Target, a YppF-like protein from Bacillaceae: MNMAELKNKFIAVKNYEPADVNELLDFARHMYLRGEITIAEYRDLSRELELAGAYKPDYKNEYAGL

Starting design, a 93-residue minibinder: SEELRLFKEWLEKLEKSFVYILRNLLKNKKTGKSKEEFLEELKENMAVNLVLDFPEKQGEEQKKSREELIKYYKIAKRFLDEVVKKYPEEIFQ

Here is the predicted structure of the unmutated complex.
């Protein structure tokens, strides 16, 4: 699965366009947890999303500042 | 088991951060979803991210089976549900 396929699946499931790449990363993480993609696919997608500007949430400390 | 115990301890250390984040995101919600729907989605996203971010090691493969991941997810989700019950004025105002 690639980024284009991930986005298309997001739209098919959610019925709206993702607002940003972080929303796509959250969706991919849910897909991995549910077993819809392999760990290799998730890792590749996660890397591509991070290169596109996504970041893993840090609700430990930094997210608390939002 | 030992890993699971450490996961639960980590969640407990972050409880006040969860309250702050949930409250602030709920106050700044900009979607057409109900407050309850939005809160449920936030808890689900947090639980998944906590499970996947718990090993603080860099990009090594996750070794847990899907069944184990679901077990950790349910623990995190239940913990967040308890946090919401514990601080209703801070979250639902």
């Amino acid at each position: 699965m690639n980024m284009a396929e991930l986005k298309n699946k997001f739209i098919a499931v959610k019925n709206y366009e993702p607002a940003d790449v972080n929303e796509l990363l959250d969706f991919a993480r849910h897909m991995y947890l549910r077993g819809e993609i392999t760990i290799a696919e998730y890792r590749d997608l996660s890397r591509e999303l991070e290169l596109a500007g996504a970041y893993k949430p840090d609700y430990k400390n930094e997210y608390a500042g939002l | 088991s030992e890993e699971l115990r450490l996961f639960k301890e980590w969640l407990e250390k972050l409880e006040k951060s969860f309250v702050y984040i949930l409250r602030n995101l709920l106050k700044n919600k900009k979607t057409g979803k109900s407050k309850e729907e939005f809160l449920e989605e936030l808890k689900e996203n947090m639980a998944v991210n906590l499970v996947l971010d718990f090993p603080e090691k860099q990009g090594e493969e996750q070794k847990k089976s899907r069944e184990e991941l679901i077990k950790y997810y349910k623990i995190a989700k239940r913990f967040l549900d308890e946090v919401v019950k514990k601080y209703p004025e801070e979250i639902f105002q």

The site was largely helical. The binder's helix 2 lay against target Asp26, Arg29, His30 and Tyr32 and, with helix 1, against Tyr59. Helix 3 covered target Tyr32 through Gly35, while a loop reached Ile39 and Arg43. All structures and binding effects described here are computed predictions, not measurements.

## Variant 1

In p.Glu61Asn/p.Tyr73Phe, the replaced binder residues had formed a salt bridge with target Arg43 and packed on Leu33, respectively. The pair appeared neutral for predicted binding and was dropped. Asn61 found no steady partner, while Phe73 stayed on Leu33, suggesting that neither the bridge nor the hydroxyl was essential.

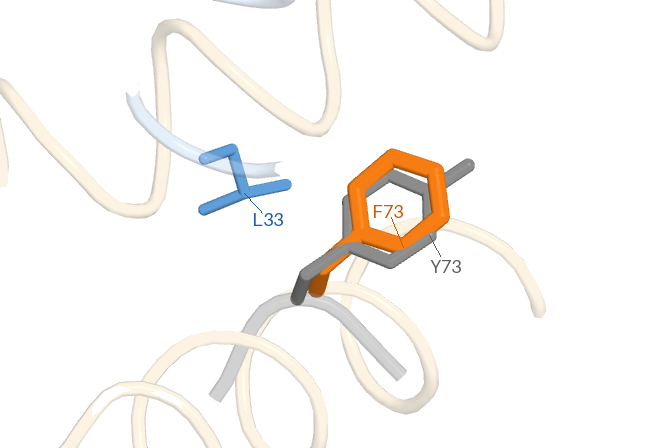
The p.Tyr73Phe mutation beside target Leu33, with the old side chain gray, the new one orange and the target blue. These views use one predicted model apiece and draw its polar contacts as dashes; the text goes by what most predictions agree on, which may be fewer bonds.

## Variant 2

The p.Asn49Gln mutation lengthened a side chain that hydrogen-bonded to target Asp26 and Arg29 and touched Pro57. The predicted advantage went to the variant, which became the current lead. Gln49 packed on Arg29 and Tyr59 and hydrogen-bonded to the latter. Its extra reach probably helped, even though binder Asp53 lost its salt bridge to Arg29.

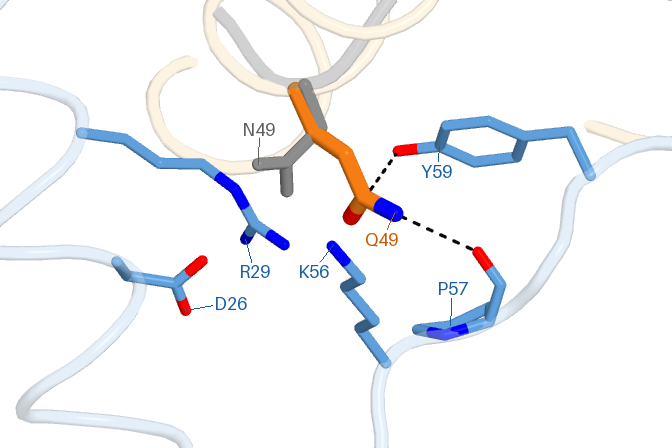
The p.Asn49Gln mutation among target Asp26, Arg29, Pro57 and Tyr59.

## Variant 3

Here p.Lys33Glu/p.Gln49Asn reversed a binder charge at target Tyr16 and shortened the residue contacting Arg29 and Tyr59. This was a weaker predicted hit than the current lead. Glu33 lost the hydrogen bond and packing with Tyr16, and Asn49 resumed its original contacts. Giving up Tyr59 probably contributed, as variant 2 would suggest.

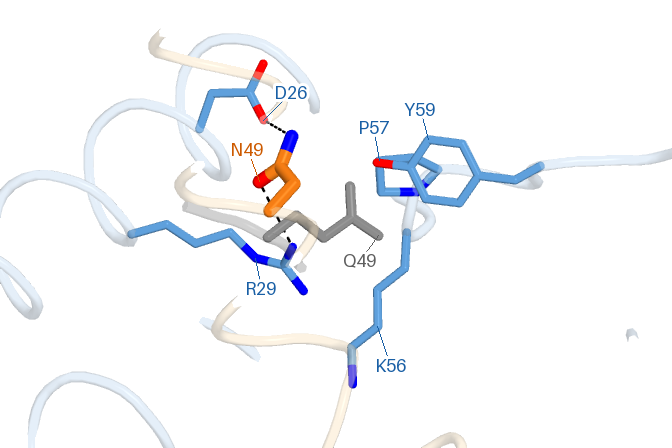
The p.Gln49Asn mutation near target Asp26, Arg29, Pro57 and Tyr59.

## Variant 4

Before p.Val48Arg/p.Gln49Leu, binder Val48 rested on target Arg29, His30 and Leu33, and Gln49 hydrogen-bonded to Tyr59. By prediction, this variant may well bind far less avidly. No reliable pose emerged. Arginine could have crowded and repelled Arg29, while leucine could not supply the hydrogen bond.

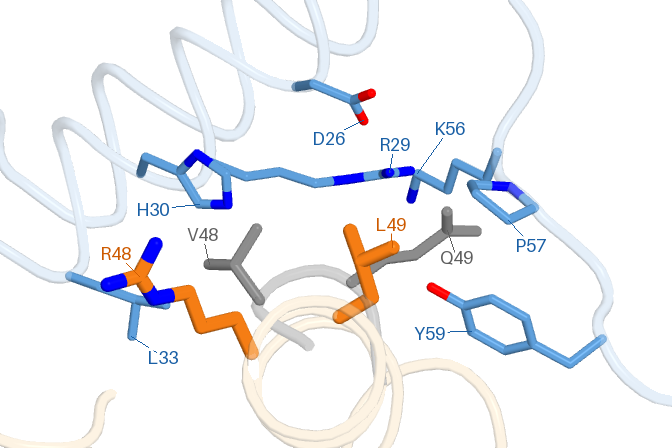
The p.Val48Arg/p.Gln49Leu pair with target Arg29, His30, Leu33 and Tyr59.

## Variant 5

The p.Met46Phe/p.Leu69Trp variant put aromatics where the binder had packed on target Tyr59 and Tyr32, respectively. Its modelled grip was much worse, and its placement was uncertain. Either rigid ring may have been too bulky for a space filled by a more flexible side chain.

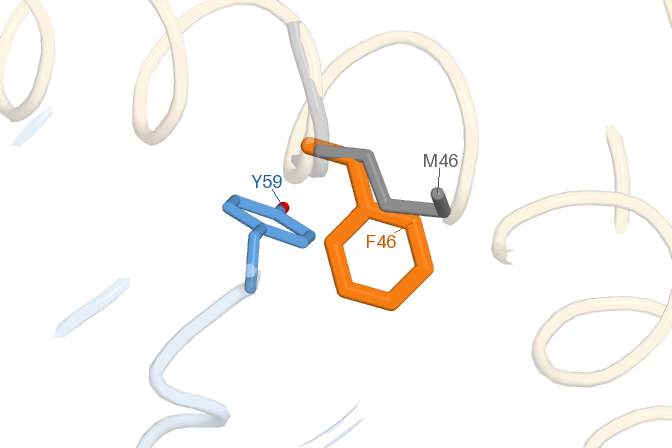
The p.Met46Phe mutation beside target Tyr59, laid onto the earlier pose.

## Variant 6

In p.Asp53Val/p.Tyr73Trp, binder Asp53 had lacked a steady partner, while Tyr73 had leaned on target Leu33. The pair appeared to compromise predicted binding severely, leaving no trustworthy pose. Valine suits helices poorly, and tryptophan may have overfilled a spot that had accepted phenylalanine.

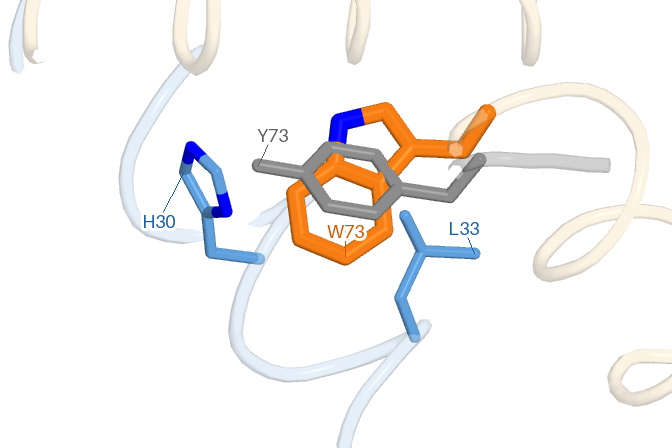
The p.Tyr73Trp mutation beside target His30 and Leu33.

## Variant 7

The p.Leu52Val/p.Ile70Phe variant shortened a residue nestled among target Arg29, Tyr32 and Tyr42 and enlarged one that only grazed Leu33. The computed advantage stayed with the current lead. The binder shifted: Val52 left Arg29 for Ile39 and Arg43, retaining both tyrosines, and Phe70 packed on Leu33. Losing binder Asn45's hydrogen bond to His30 and Met46's contact with Tyr59 may have outweighed the gains.

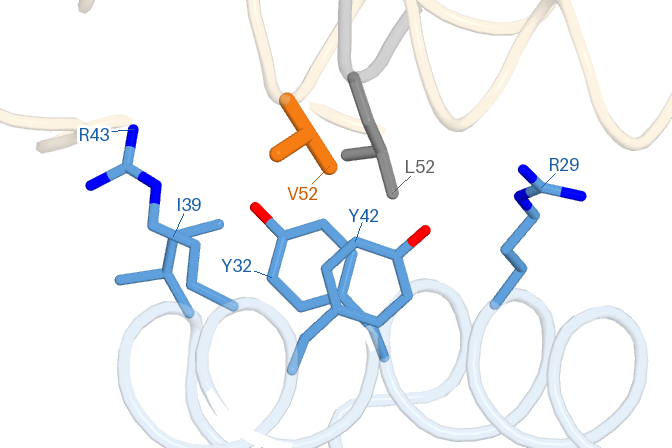
The p.Leu52Val mutation among target Arg29, Tyr32, Ile39, Tyr42 and Arg43.

## Variant 8

The p.Asn45Asp mutation charged a binder residue that hydrogen-bonded to target Asp26 and His30. The result was a far weaker predicted hit, with no dependable pose. Aspartate keeps the shape but loses the amide's donor group, and it probably repelled Asp26.

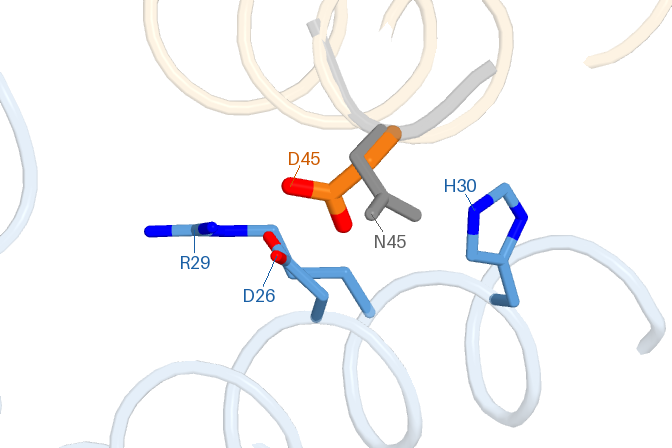
The p.Asn45Asp mutation near target Asp26, Arg29 and His30, laid onto the earlier pose.

## Variant 9

The p.Leu14Phe mutation enlarged a helix 1 residue resting on target Tyr63. In the model, this binder may well bind just as before, and the current lead stood. Phe14 packed on Tyr59 and Lys60 instead, perhaps offsetting the loss of hydrogen bonds from binder Gln49 to Tyr59 and Gln62 to Tyr32.

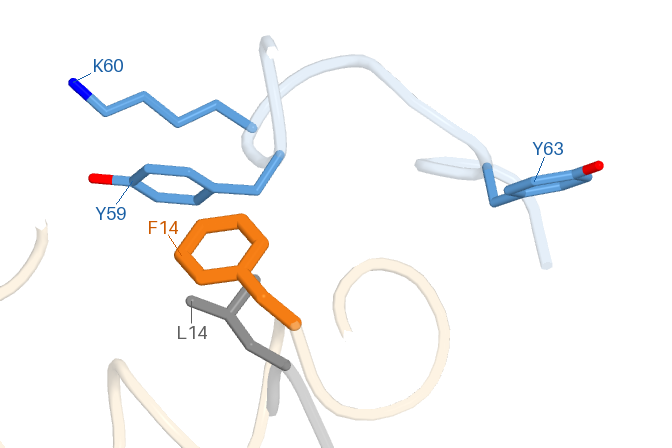
The p.Leu14Phe mutation near target Tyr59, Lys60 and Tyr63.

## Variant 10

Before p.Ser17Leu/p.Arg66Ala, binder Ser17 touched target Tyr63 and Arg66 lay over Gly35. The variant was predicted to grip far worse and could not be placed with confidence. Crowding near Tyr63, lost coverage of Gly35, or both could account for this.

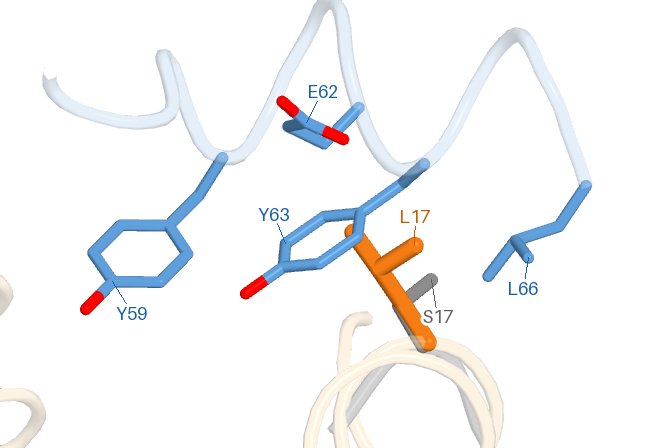
The p.Ser17Leu mutation near target Tyr59, Tyr63 and Leu66, laid onto the earlier pose.

## Variant 11

The p.Leu52Asn mutation made the binder's contact with target Arg29, Tyr32 and Tyr42 polar. It appeared to undermine predicted binding badly, and no convincing pose remained. The aromatic rings and the arginine's hydrocarbon stem probably needed a nonpolar partner, as burying an unpaired amide is costly.

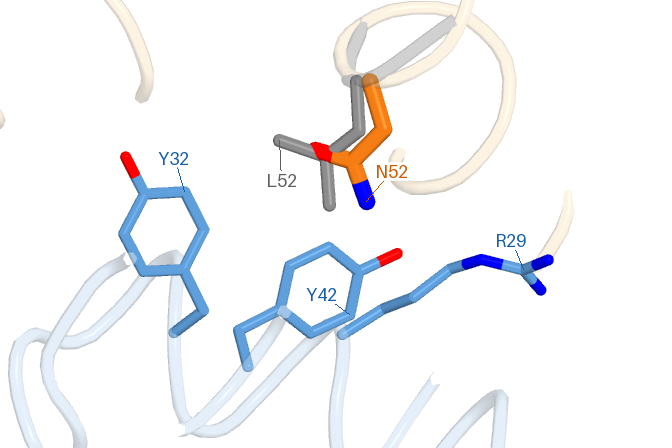
The p.Leu52Asn mutation among target Arg29, Tyr32 and Tyr42, laid onto the earlier pose.

## Variant 12

In p.Leu14Phe/p.Glu61Leu, binder Leu14 had touched target Tyr63, while Glu61 by now had no steady partner. The predicted advantage went to the variant, making it the current lead. Phe14 met Leu66, and Leu61 settled against Tyr32, Ile39 and Tyr42. Since p.Leu14Phe alone had been neutral, covering this hydrophobic patch was the likelier source of the gain.

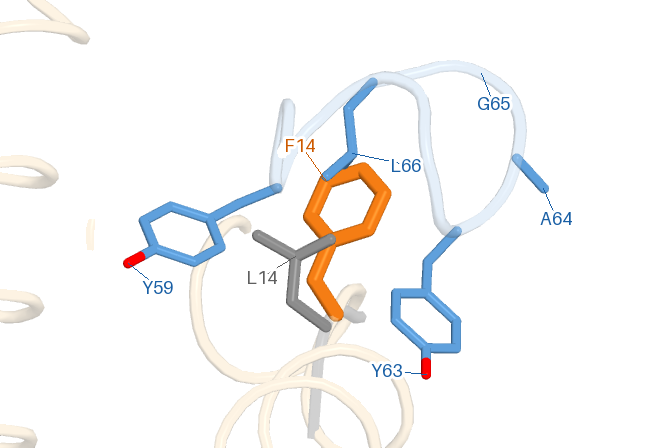
The p.Leu14Phe mutation near target Tyr59, Tyr63 and Leu66.

## Variant 13

The p.Trp10Glu/p.Pro88Ser variant changed binder residues in helices 1 and 3 that had no persistent target contact. It was a stronger predicted hit and became the current lead. Neither replacement engaged the target steadily, and binder Glu41 came near the like-charged target Glu23, so the contacts did not explain the improvement.

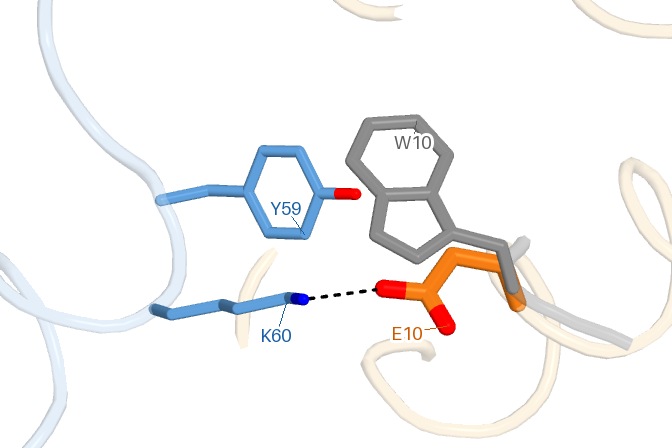
The p.Trp10Glu mutation near target Tyr59 and Lys60.

## Variant 14

The p.Asn45Phe mutation put a ring in place of the binder amide bonded to target Asp26 and His30. The prediction was that it may well bind much less avidly, with no credible pose. Together with the aspartate result, this suggested a need for a compact, neutral hydrogen-bonding group.

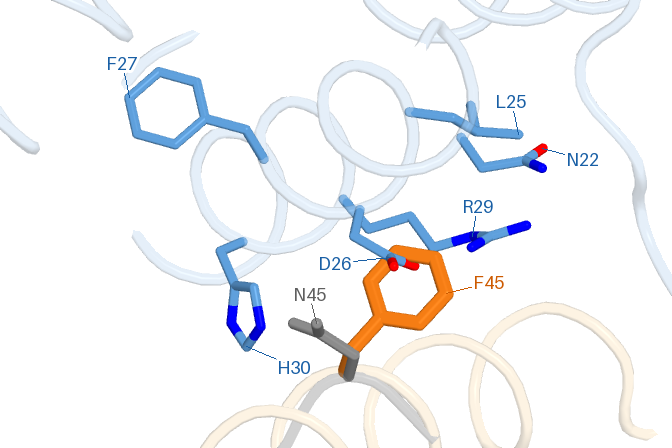
The p.Asn45Phe mutation near target Asp26, Arg29 and His30, laid onto the earlier pose.

## Variant 15

The p.Val48Ala mutation trimmed the binder residue touching target Arg29, His30 and Leu33. This variant gripped better in the model and became the current lead. Ala48 kept only Arg29, but binder Gln49 gained a hydrogen bond to Asp26, Leu52 reached Leu33 and Asp53 packed on Lys56. The smaller, helix-friendly residue probably let helix 2 seat more snugly.

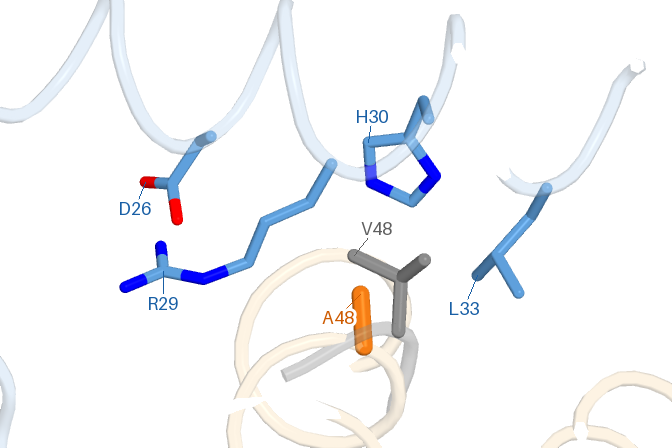
The p.Val48Ala mutation beside target Asp26, Arg29, His30 and Leu33.

## Variant 16

Before p.Asp53Asn/p.Lys57Met, binder Asp53 had regained its salt bridge to target Arg29, and Lys57 hydrogen-bonded to the backbone of target Lys56. The pair appeared to compromise predicted binding sharply and was discarded. Asn53 packed on Pro57, while Met57 found no steady partner. Hydrogen bonds from binder Gln49 to Tyr59 and Glu56 to Tyr42 and Ser46 also vanished, suggesting that one or both charged residues had supported a wider polar network.

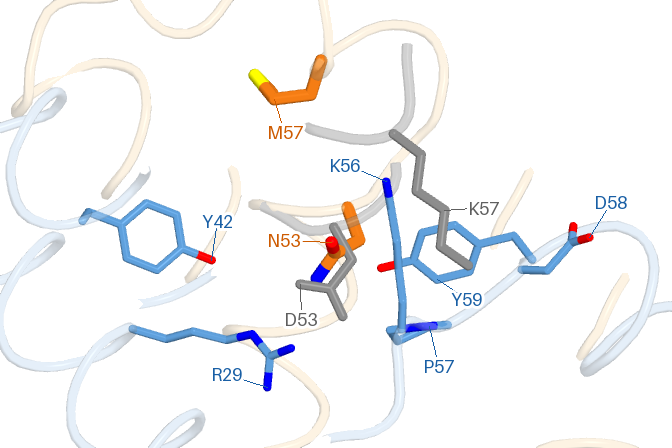
The p.Asp53Asn/p.Lys57Met pair near target Arg29, Tyr42, Lys56 and Pro57.

## The design and its target

Variant 15 was the best overall, with a confidently modelled interface and far better predicted binding than the start. It carried p.Trp10Glu/p.Leu14Phe/p.Val48Ala/p.Asn49Gln/p.Glu61Leu/p.Pro88Ser, and in its final model Glu10 formed a salt bridge with target Lys60.

Final sequence: SEELRLFKEELEKFEKSFVYILRNLLKNKKTGKSKEEFLEELKENMAAQLVLDFPEKQGELQKKSREELIKYYKIAKRFLDEVVKKYSEEIFQ

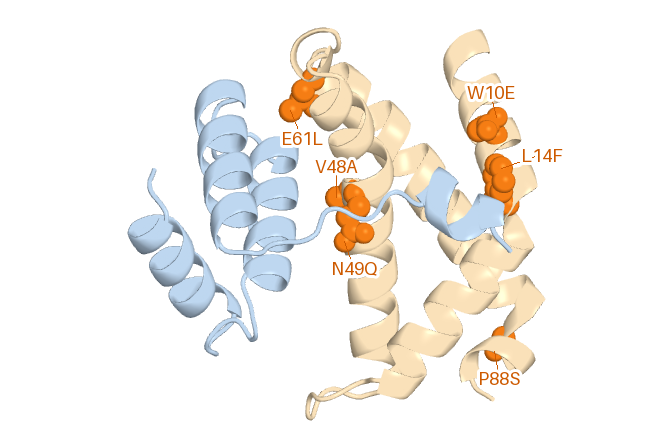
The final complex, with the target pale blue, the binder pale orange and side chains changed from the start as orange spheres.

The predictions favored an interface centered on binder helix 2: a neutral amide at 45 for target Asp26 and His30, a small residue at 48 against Arg29, a longer amide at 49 reaching Tyr59, and leucine at 52 against Arg29 and Tyr32. Around that core, they favored a hydrophobic side chain at binder 61 for target Ile39 and Tyr42. They also supported keeping binder Asp53 and Lys57 for target Arg29 and Lys56, Met46 on Tyr59, and a single aromatic ring at 73 on Leu33, though these were tested only in pairs.

The clearest things to avoid were an acid or a bulky ring at binder 45 and a polar residue at 52. Added bulk at 17, 46, 48, 69 or 73 also accompanied large predicted losses, but always alongside another mutation.